# Shaping a minibinder for a Brochothrix N-acetyltransferase

A protein surface that mixes oily side chains, charged groups and exposed backbone poses an awkward chemical problem. Covering the oily parts is favorable, but each polar group buried along the way loses its water and needs a new partner. Here a 65-residue helical minibinder faces such a surface on an N-acetyltransferase from Brochothrix. All structures and binding effects below are computed, not measured.

Target sequence: MCFKRSSMNIREIEAEAFKQIHQNYVMTMFPRNEIRRYSGLKKLMKRGCYFVWILEKAGELIGFAAVLRDPKQNIGILDLFAILPKHQQDGYGSYFLQRLHKEENLPNLLIECEYPTDESKQKRIDFYEKNGAQRSPYDWRSFGVKYEVLYLTKDEMSRDDKIVERITDVYALTLPPLLIRLLTHLKKRS

Starting binder: MPDYSPADRRLIEWARREVLQGAEFLMGARGKASVHRRFYELLAARVGPAAGRREADDIMREARQ

Here is the predicted structure of the unmutated complex.
Amino acid sequence: MCFKRSSMNIREIEAEAFKQIHQNYVMTMFPRNEIRRYSGLKKLMKRGCYFVWILEKAGELIGFAAVLRDPKQNIGILDLFAILPKHQQDGYGSYFLQRLHKEENLPNLLIECEYPTDESKQKRIDFYEKNGAQRSPYDWRSFGVKYEVLYLTKDEMSRDDKIVERITDVYALTLPPLLIRLLTHLKKRS
Amino acid sequence: MPDYSPADRRLIEWARREVLQGAEFLMGARGKASVHRRFYELLAARVGPAAGRREADDIMREARQ
């Protein structure tokens, strides 16, 4: 039987509730070298620059997502997006991403996908493309990791990849200019 | 001991502020190592390898607190 959407709920959560998500799921589901410290994320949330949503079904946690964005701009970075392992392969990821994309206060999204050196990384890119994100001609190096940057715009089918150049503006919400210059590098492929 | 020019002293202090402001968003050991290496390269180019290493080490030590 197909899952029933009538009991699905997406809600934004505050820093205190996110602490439990961070401790119980972020620390175990993501590589240690990519995990941002909760204390820093809490400060970003209190400043209105980092937003977290959960997907629930009948009170059960299904997944979570986080966006780094300037509240004054219509662009953000999808920092975390995960469906809990027991709930994967049931269409929840596509549902959750599509609902987040439609939110009034959720910006156009930039998505850092690790350069696809294996099947798992390629499947992540495929997931976002299947859900309307477009690959861009940019290579992005951030904190020692090489990424492709996908973008998911509110107008869908937009092909203006120049929106990806705003990625450093979004990081400026968190890092001062010298660290951005030293730790990040955006290069457009020919 | 160090006879930094006023310009070099201002650069070192600016670098210190940049790292301390960003420290809470830095990712684990790899992010910190990347910052450490880049600051050493920046500072060593201005004040020489020994002084640059010392200042970069001091900044990173302070940022860990």

Each variant is compared with the reference, the best design so far. The first reference is the starting binder, which cannot be placed reliably on the target.

## E18W

This mutation swaps a glutamate in the binder's first helix, its contacts unknown, for tryptophan. The prediction places the variant below the reference. Its position is also uncertain, so no contact explains the drop.

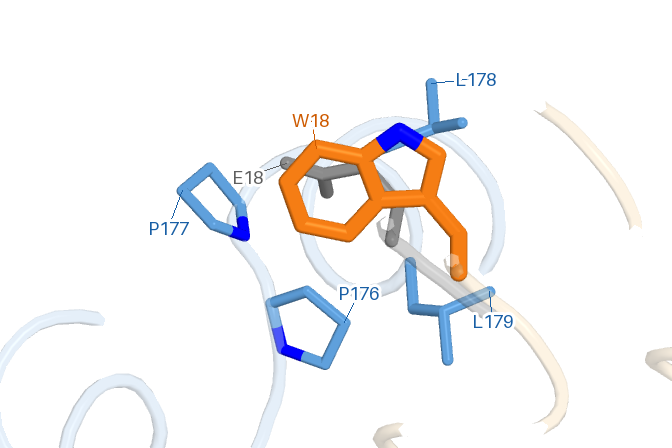
E18W, with the old side chain in gray, the new one in orange, and target P176, P177, L178 and L179 in blue. Only one of the repeated predictions is pictured each time, with dashes for its possible hydrogen bonds; the text counts only contacts that most of the models share.

## V35A

Binder V35, in the second helix and without assignable partners, is trimmed to alanine. No real effect on affinity is expected. The binding mode stays unresolved, and valine remains.

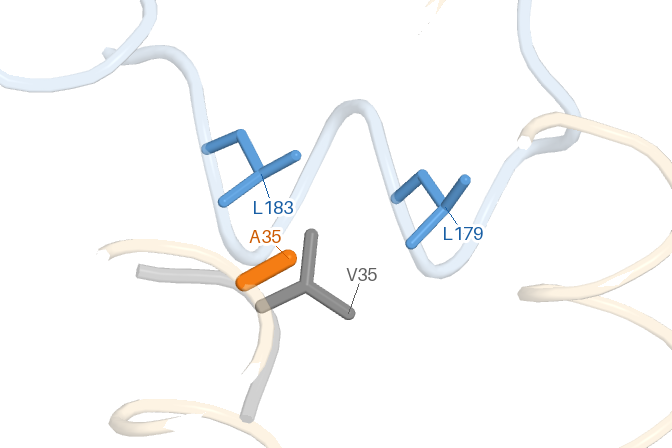
V35A beside target L179 and L183.

## Q21F

In the first helix, phenylalanine replaces binder Q21, whose contacts are likewise undefined. Carrying Q21F, the binder is predicted to bind less well than the reference. There is no trustworthy structure to suggest why.

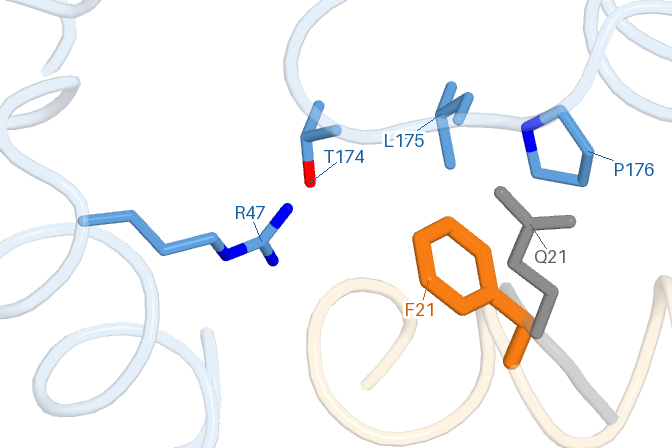
Q21F with target R47, T174, L175 and P176.

## G31K

Binder G31, in the second helix, has neither a side chain nor known contacts. With lysine there, the complex is predicted to form more readily, and G31K becomes the reference.

The binder now takes a defined position, with K31 forming a salt bridge to target E34 and resting against target F143. Lysine probably suits this mixed patch because it offers a hydrocarbon stem and a charged tip. Replacing flexible glycine may also steady the helix.

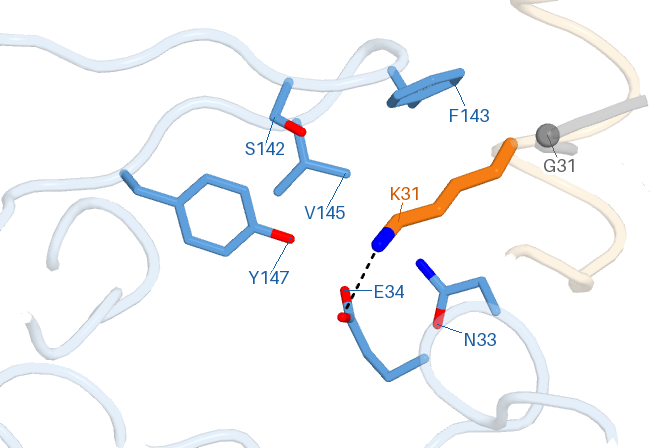
G31K among target N33, E34, F143, V145 and Y147.

## E18W on the G31K background

Binder E18 now lies against target P176 and L178 and hydrogen-bonds to the backbone of target L178 and L179. The tryptophan variant is expected to bind far less tightly than the reference, and it loses its defined position. Glutamate likely caps the exposed backbone NH groups at the start of a target helix, which tryptophan cannot do.

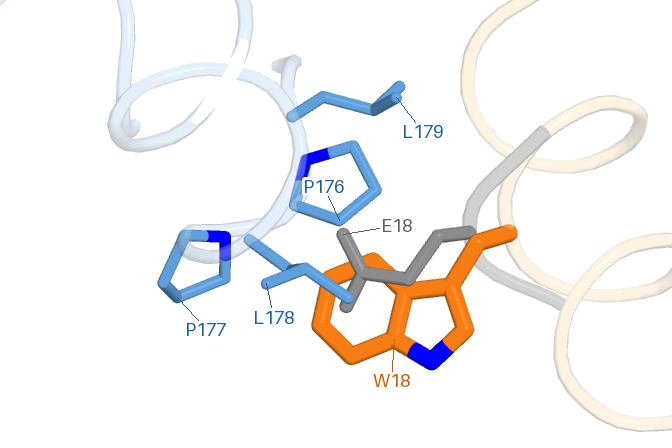
E18W on the G31K background, near target P176 through L179.

## A23L

Binder A23, in the first helix, only grazes target R37. Modelling puts the leucine variant about level with the reference, so it is set aside. Leucine also just brushes R37, apparently adding little.

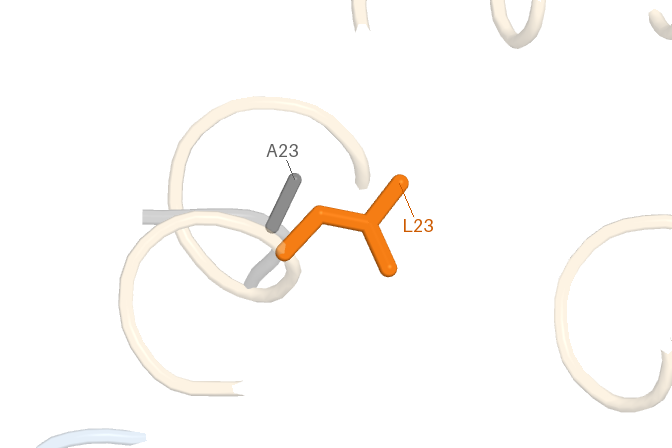
A23L, with no target residue near enough to draw.

## A23F

The same alanine, at the fringe of target R37, now becomes phenylalanine. The predicted effect on affinity is beneficial, making A23F/G31K the reference.

The backbone of binder F23 hydrogen-bonds to target R37. Binder F25 and G28 gain backbone-to-backbone bonds with target R37 and R32, respectively, and binder M27 meets target M27. Backbone bonds from binder F25 to target R36 and binder A63 to target R37 disappear. The ring may therefore help indirectly, by reseating the neighboring stretch of binder.

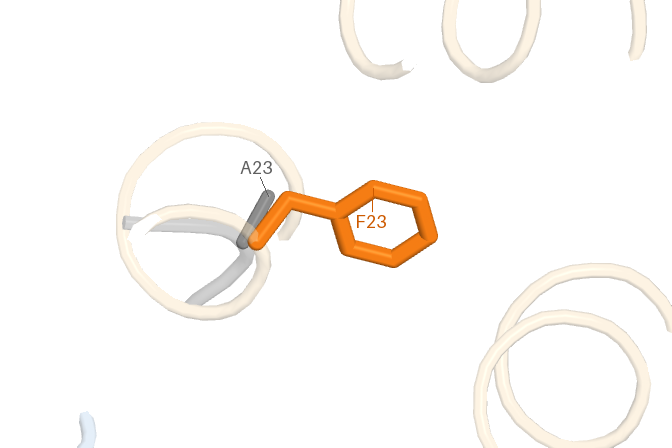
A23F, with no target residue within drawing range.

## Q21Y

Binder Q21 rests on target P176. With tyrosine in its place, the binder is severely impaired in predicted binding. Y21 still touches that proline, but binder V35 loses target L179. Since phenylalanine also fares poorly here, an aromatic ring may be too bulky for the space.

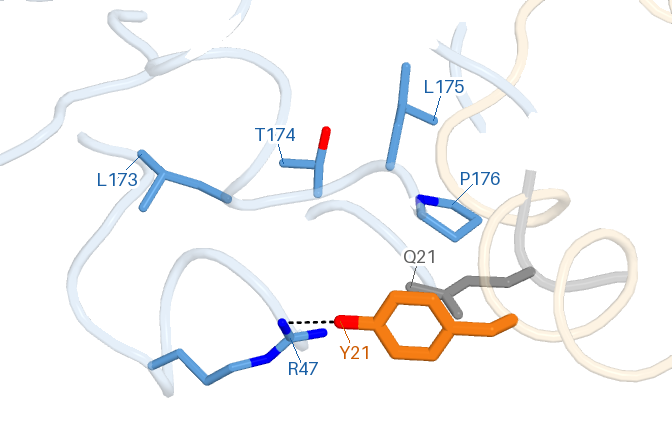
Q21Y with target R47 and L173 through P176.

## K31L

In the current reference, binder K31 touches target N33, F143 and V145, and hydrogen-bonds to target Y147 and the N33 backbone. Upon mutation to leucine, the complex is predicted to form much less readily.

L31 still touches N33 and F143 but makes neither hydrogen bond, and binder S34 and V35 lose target F143. Hydrocarbon alone seems insufficient here.

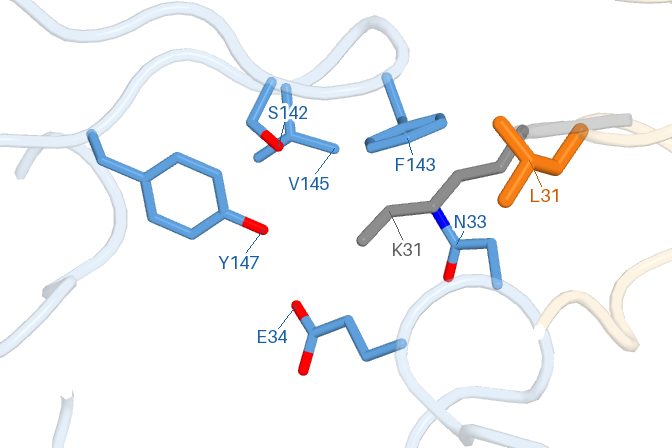
K31L among target N33, F143, V145 and Y147.

## K31E

Glutamate reverses the charge of that same lysine. By prediction, this variant may well bind less tightly than the reference.

E31 retains only target F143. Binder R30 picks up packing with target N33 and V145, while binder G28 loses its bond to target R32. Glutamate cannot donate lysine's hydrogen bonds, and nearby target E34 may repel it.

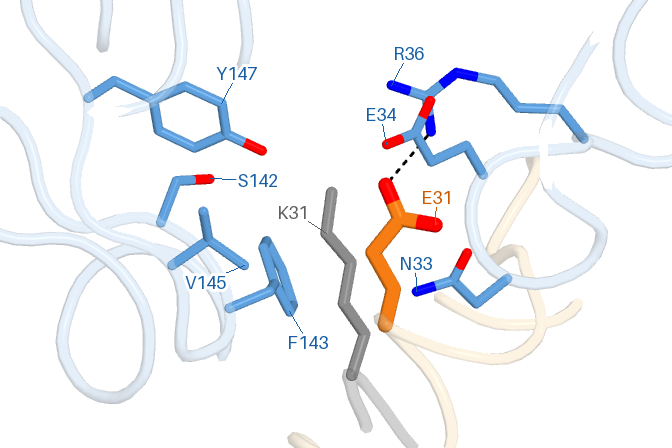
K31E with target N33, E34, R36, F143 and Y147.

## R38K

Binder R38, in the second helix, hydrogen-bonds to the backbone of target L182 and leans on target L183. The calculation ranks lysine roughly alongside the reference, and arginine stays. K38 keeps the packing without the hydrogen bond, suggesting that this bond contributes little.

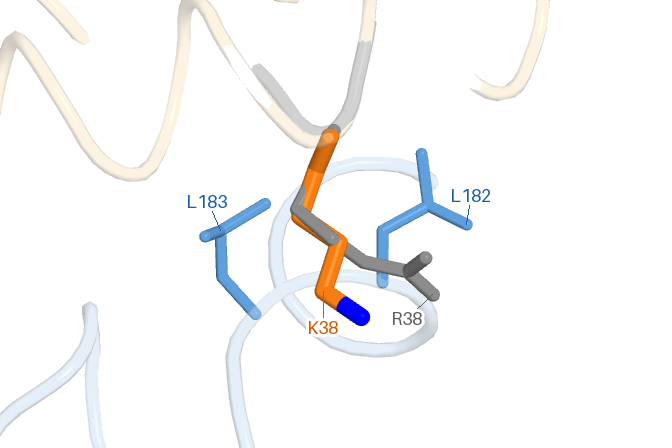
R38K beside target L182 and L183.

## S34Y

Tyrosine replaces binder S34, a small second-helix residue touching target F143. The computed effect on affinity is favorable, and A23F/G31K/S34Y becomes the reference.

Y34 spans target F143, G144 and L183. Elsewhere, binder E18 gains target P177 and binder F25 gains target L41. Broader coverage of nonpolar surface plausibly outweighs the losses: binder K31 lets go of target V145 and Y147, and binder V35 of target L179.

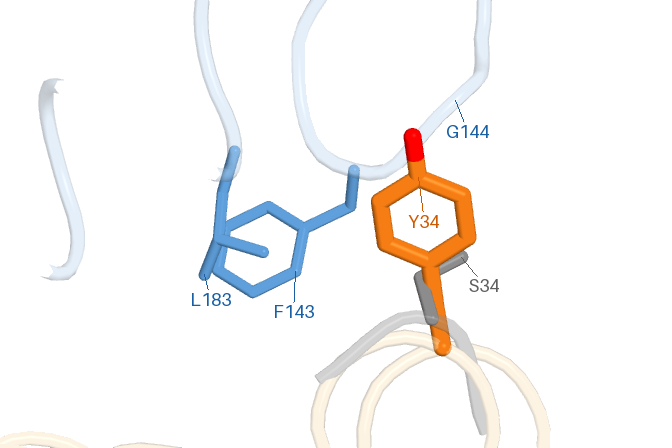
S34Y with target F143, G144 and L183.

## K32E

Binder K32, in the second helix, sits close to another positive charge, target R37. Carrying glutamate instead, the binder is predicted to bind far more weakly than the reference.

E32 does form a salt bridge with R37, and binder F23 and E24 gain contacts. However, binder F25 loses its backbone bond to target R37 and its packing against target R36, while binder E18 loses target P177. The new charge pair may come at the cost of a better overall fit.

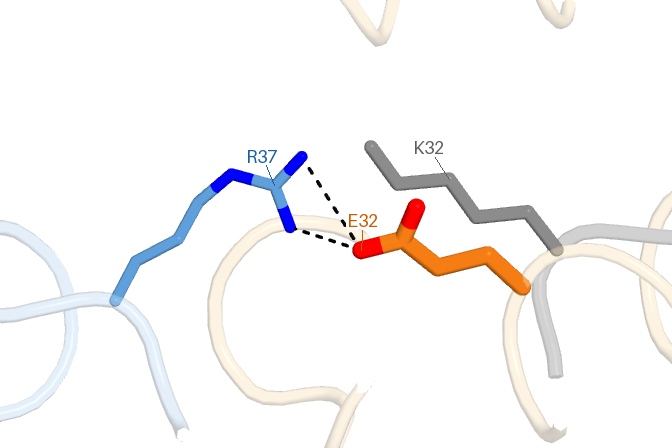
K32E beside target R37.

## A15L

Binder A15, in the first helix, scarcely reaches target L178. With leucine there, the modelled complex forms far less readily. L15 does press against L178, but binder E18 and F25 lose the same contacts as with K32E. The extra bulk probably nudges the helix out of place.

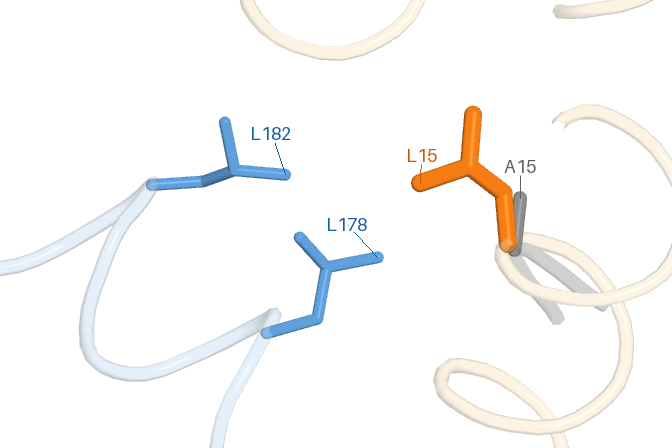
A15L near target L178 and L182.

## E18L

Binder E18 now touches target P176, P177 and L178 and still bonds to the backbone of target L178 and L179. The leucine variant is expected to bind less tightly than the reference.

L18 contacts target P176, L178 and L179 without hydrogen bonds, and the binder shifts. Its E24, A29 and R30 find new contacts, but its F25 loses those with target R36, R37 and L41. As with tryptophan, the likely cause is loss of the helix cap.

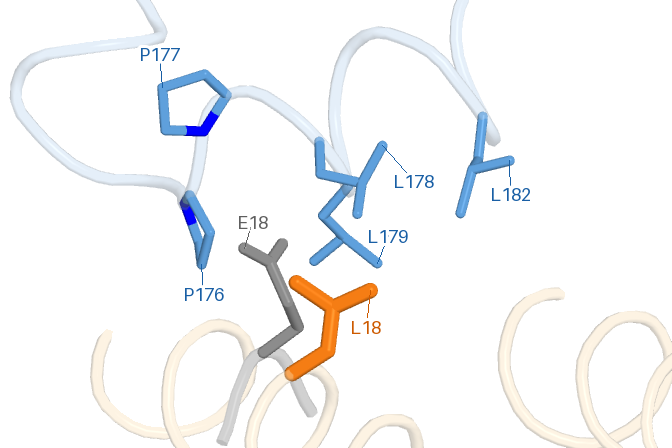
E18L with target P176 through L179 and L182.

## The final design: A23F/G31K/S34Y

The best design overall is A23F/G31K/S34Y. It ranks far above the start in predicted binding, and its interface is modelled with confidence.

Final sequence: MPDYSPADRRLIEWARREVLQGFEFLMGARKKAYVHRRFYELLAARVGPAAGRREADDIMREARQ

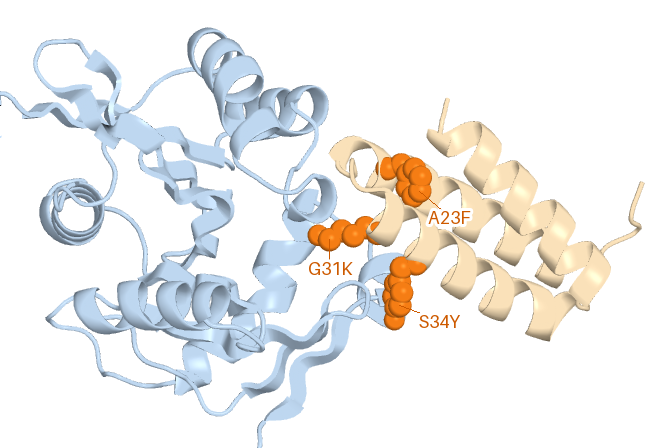
The final complex, with the target in pale blue, the binder in pale orange and the A23F/G31K/S34Y side chains as orange spheres.

## What this target wants

Around the target helix running from P177 to L183, the predictions favor a hydrogen-bond acceptor, glutamate, at binder position 18. Hydrophobic binder residues W14, V35, F39 and L42 cover that helix's leucines, and either arginine or lysine serves at position 38.

Near target F143, they favor a long, positive hydrogen-bond donor, lysine, at binder position 31 and a broad aromatic, tyrosine, at 34. Along the target loop containing R37, binder F25 and M27 supply nonpolar packing, supported by backbone hydrogen bonds. Phenylalanine is preferred at binder position 23, perhaps indirectly.

On the binder, the predictions argue against aromatics at 21, leucine at 15, hydrophobic replacements at 18, leucine or glutamate at 31, and glutamate at 32. An added contact or salt bridge appears to be a poor trade when it unseats binder F25 from the target's backbone.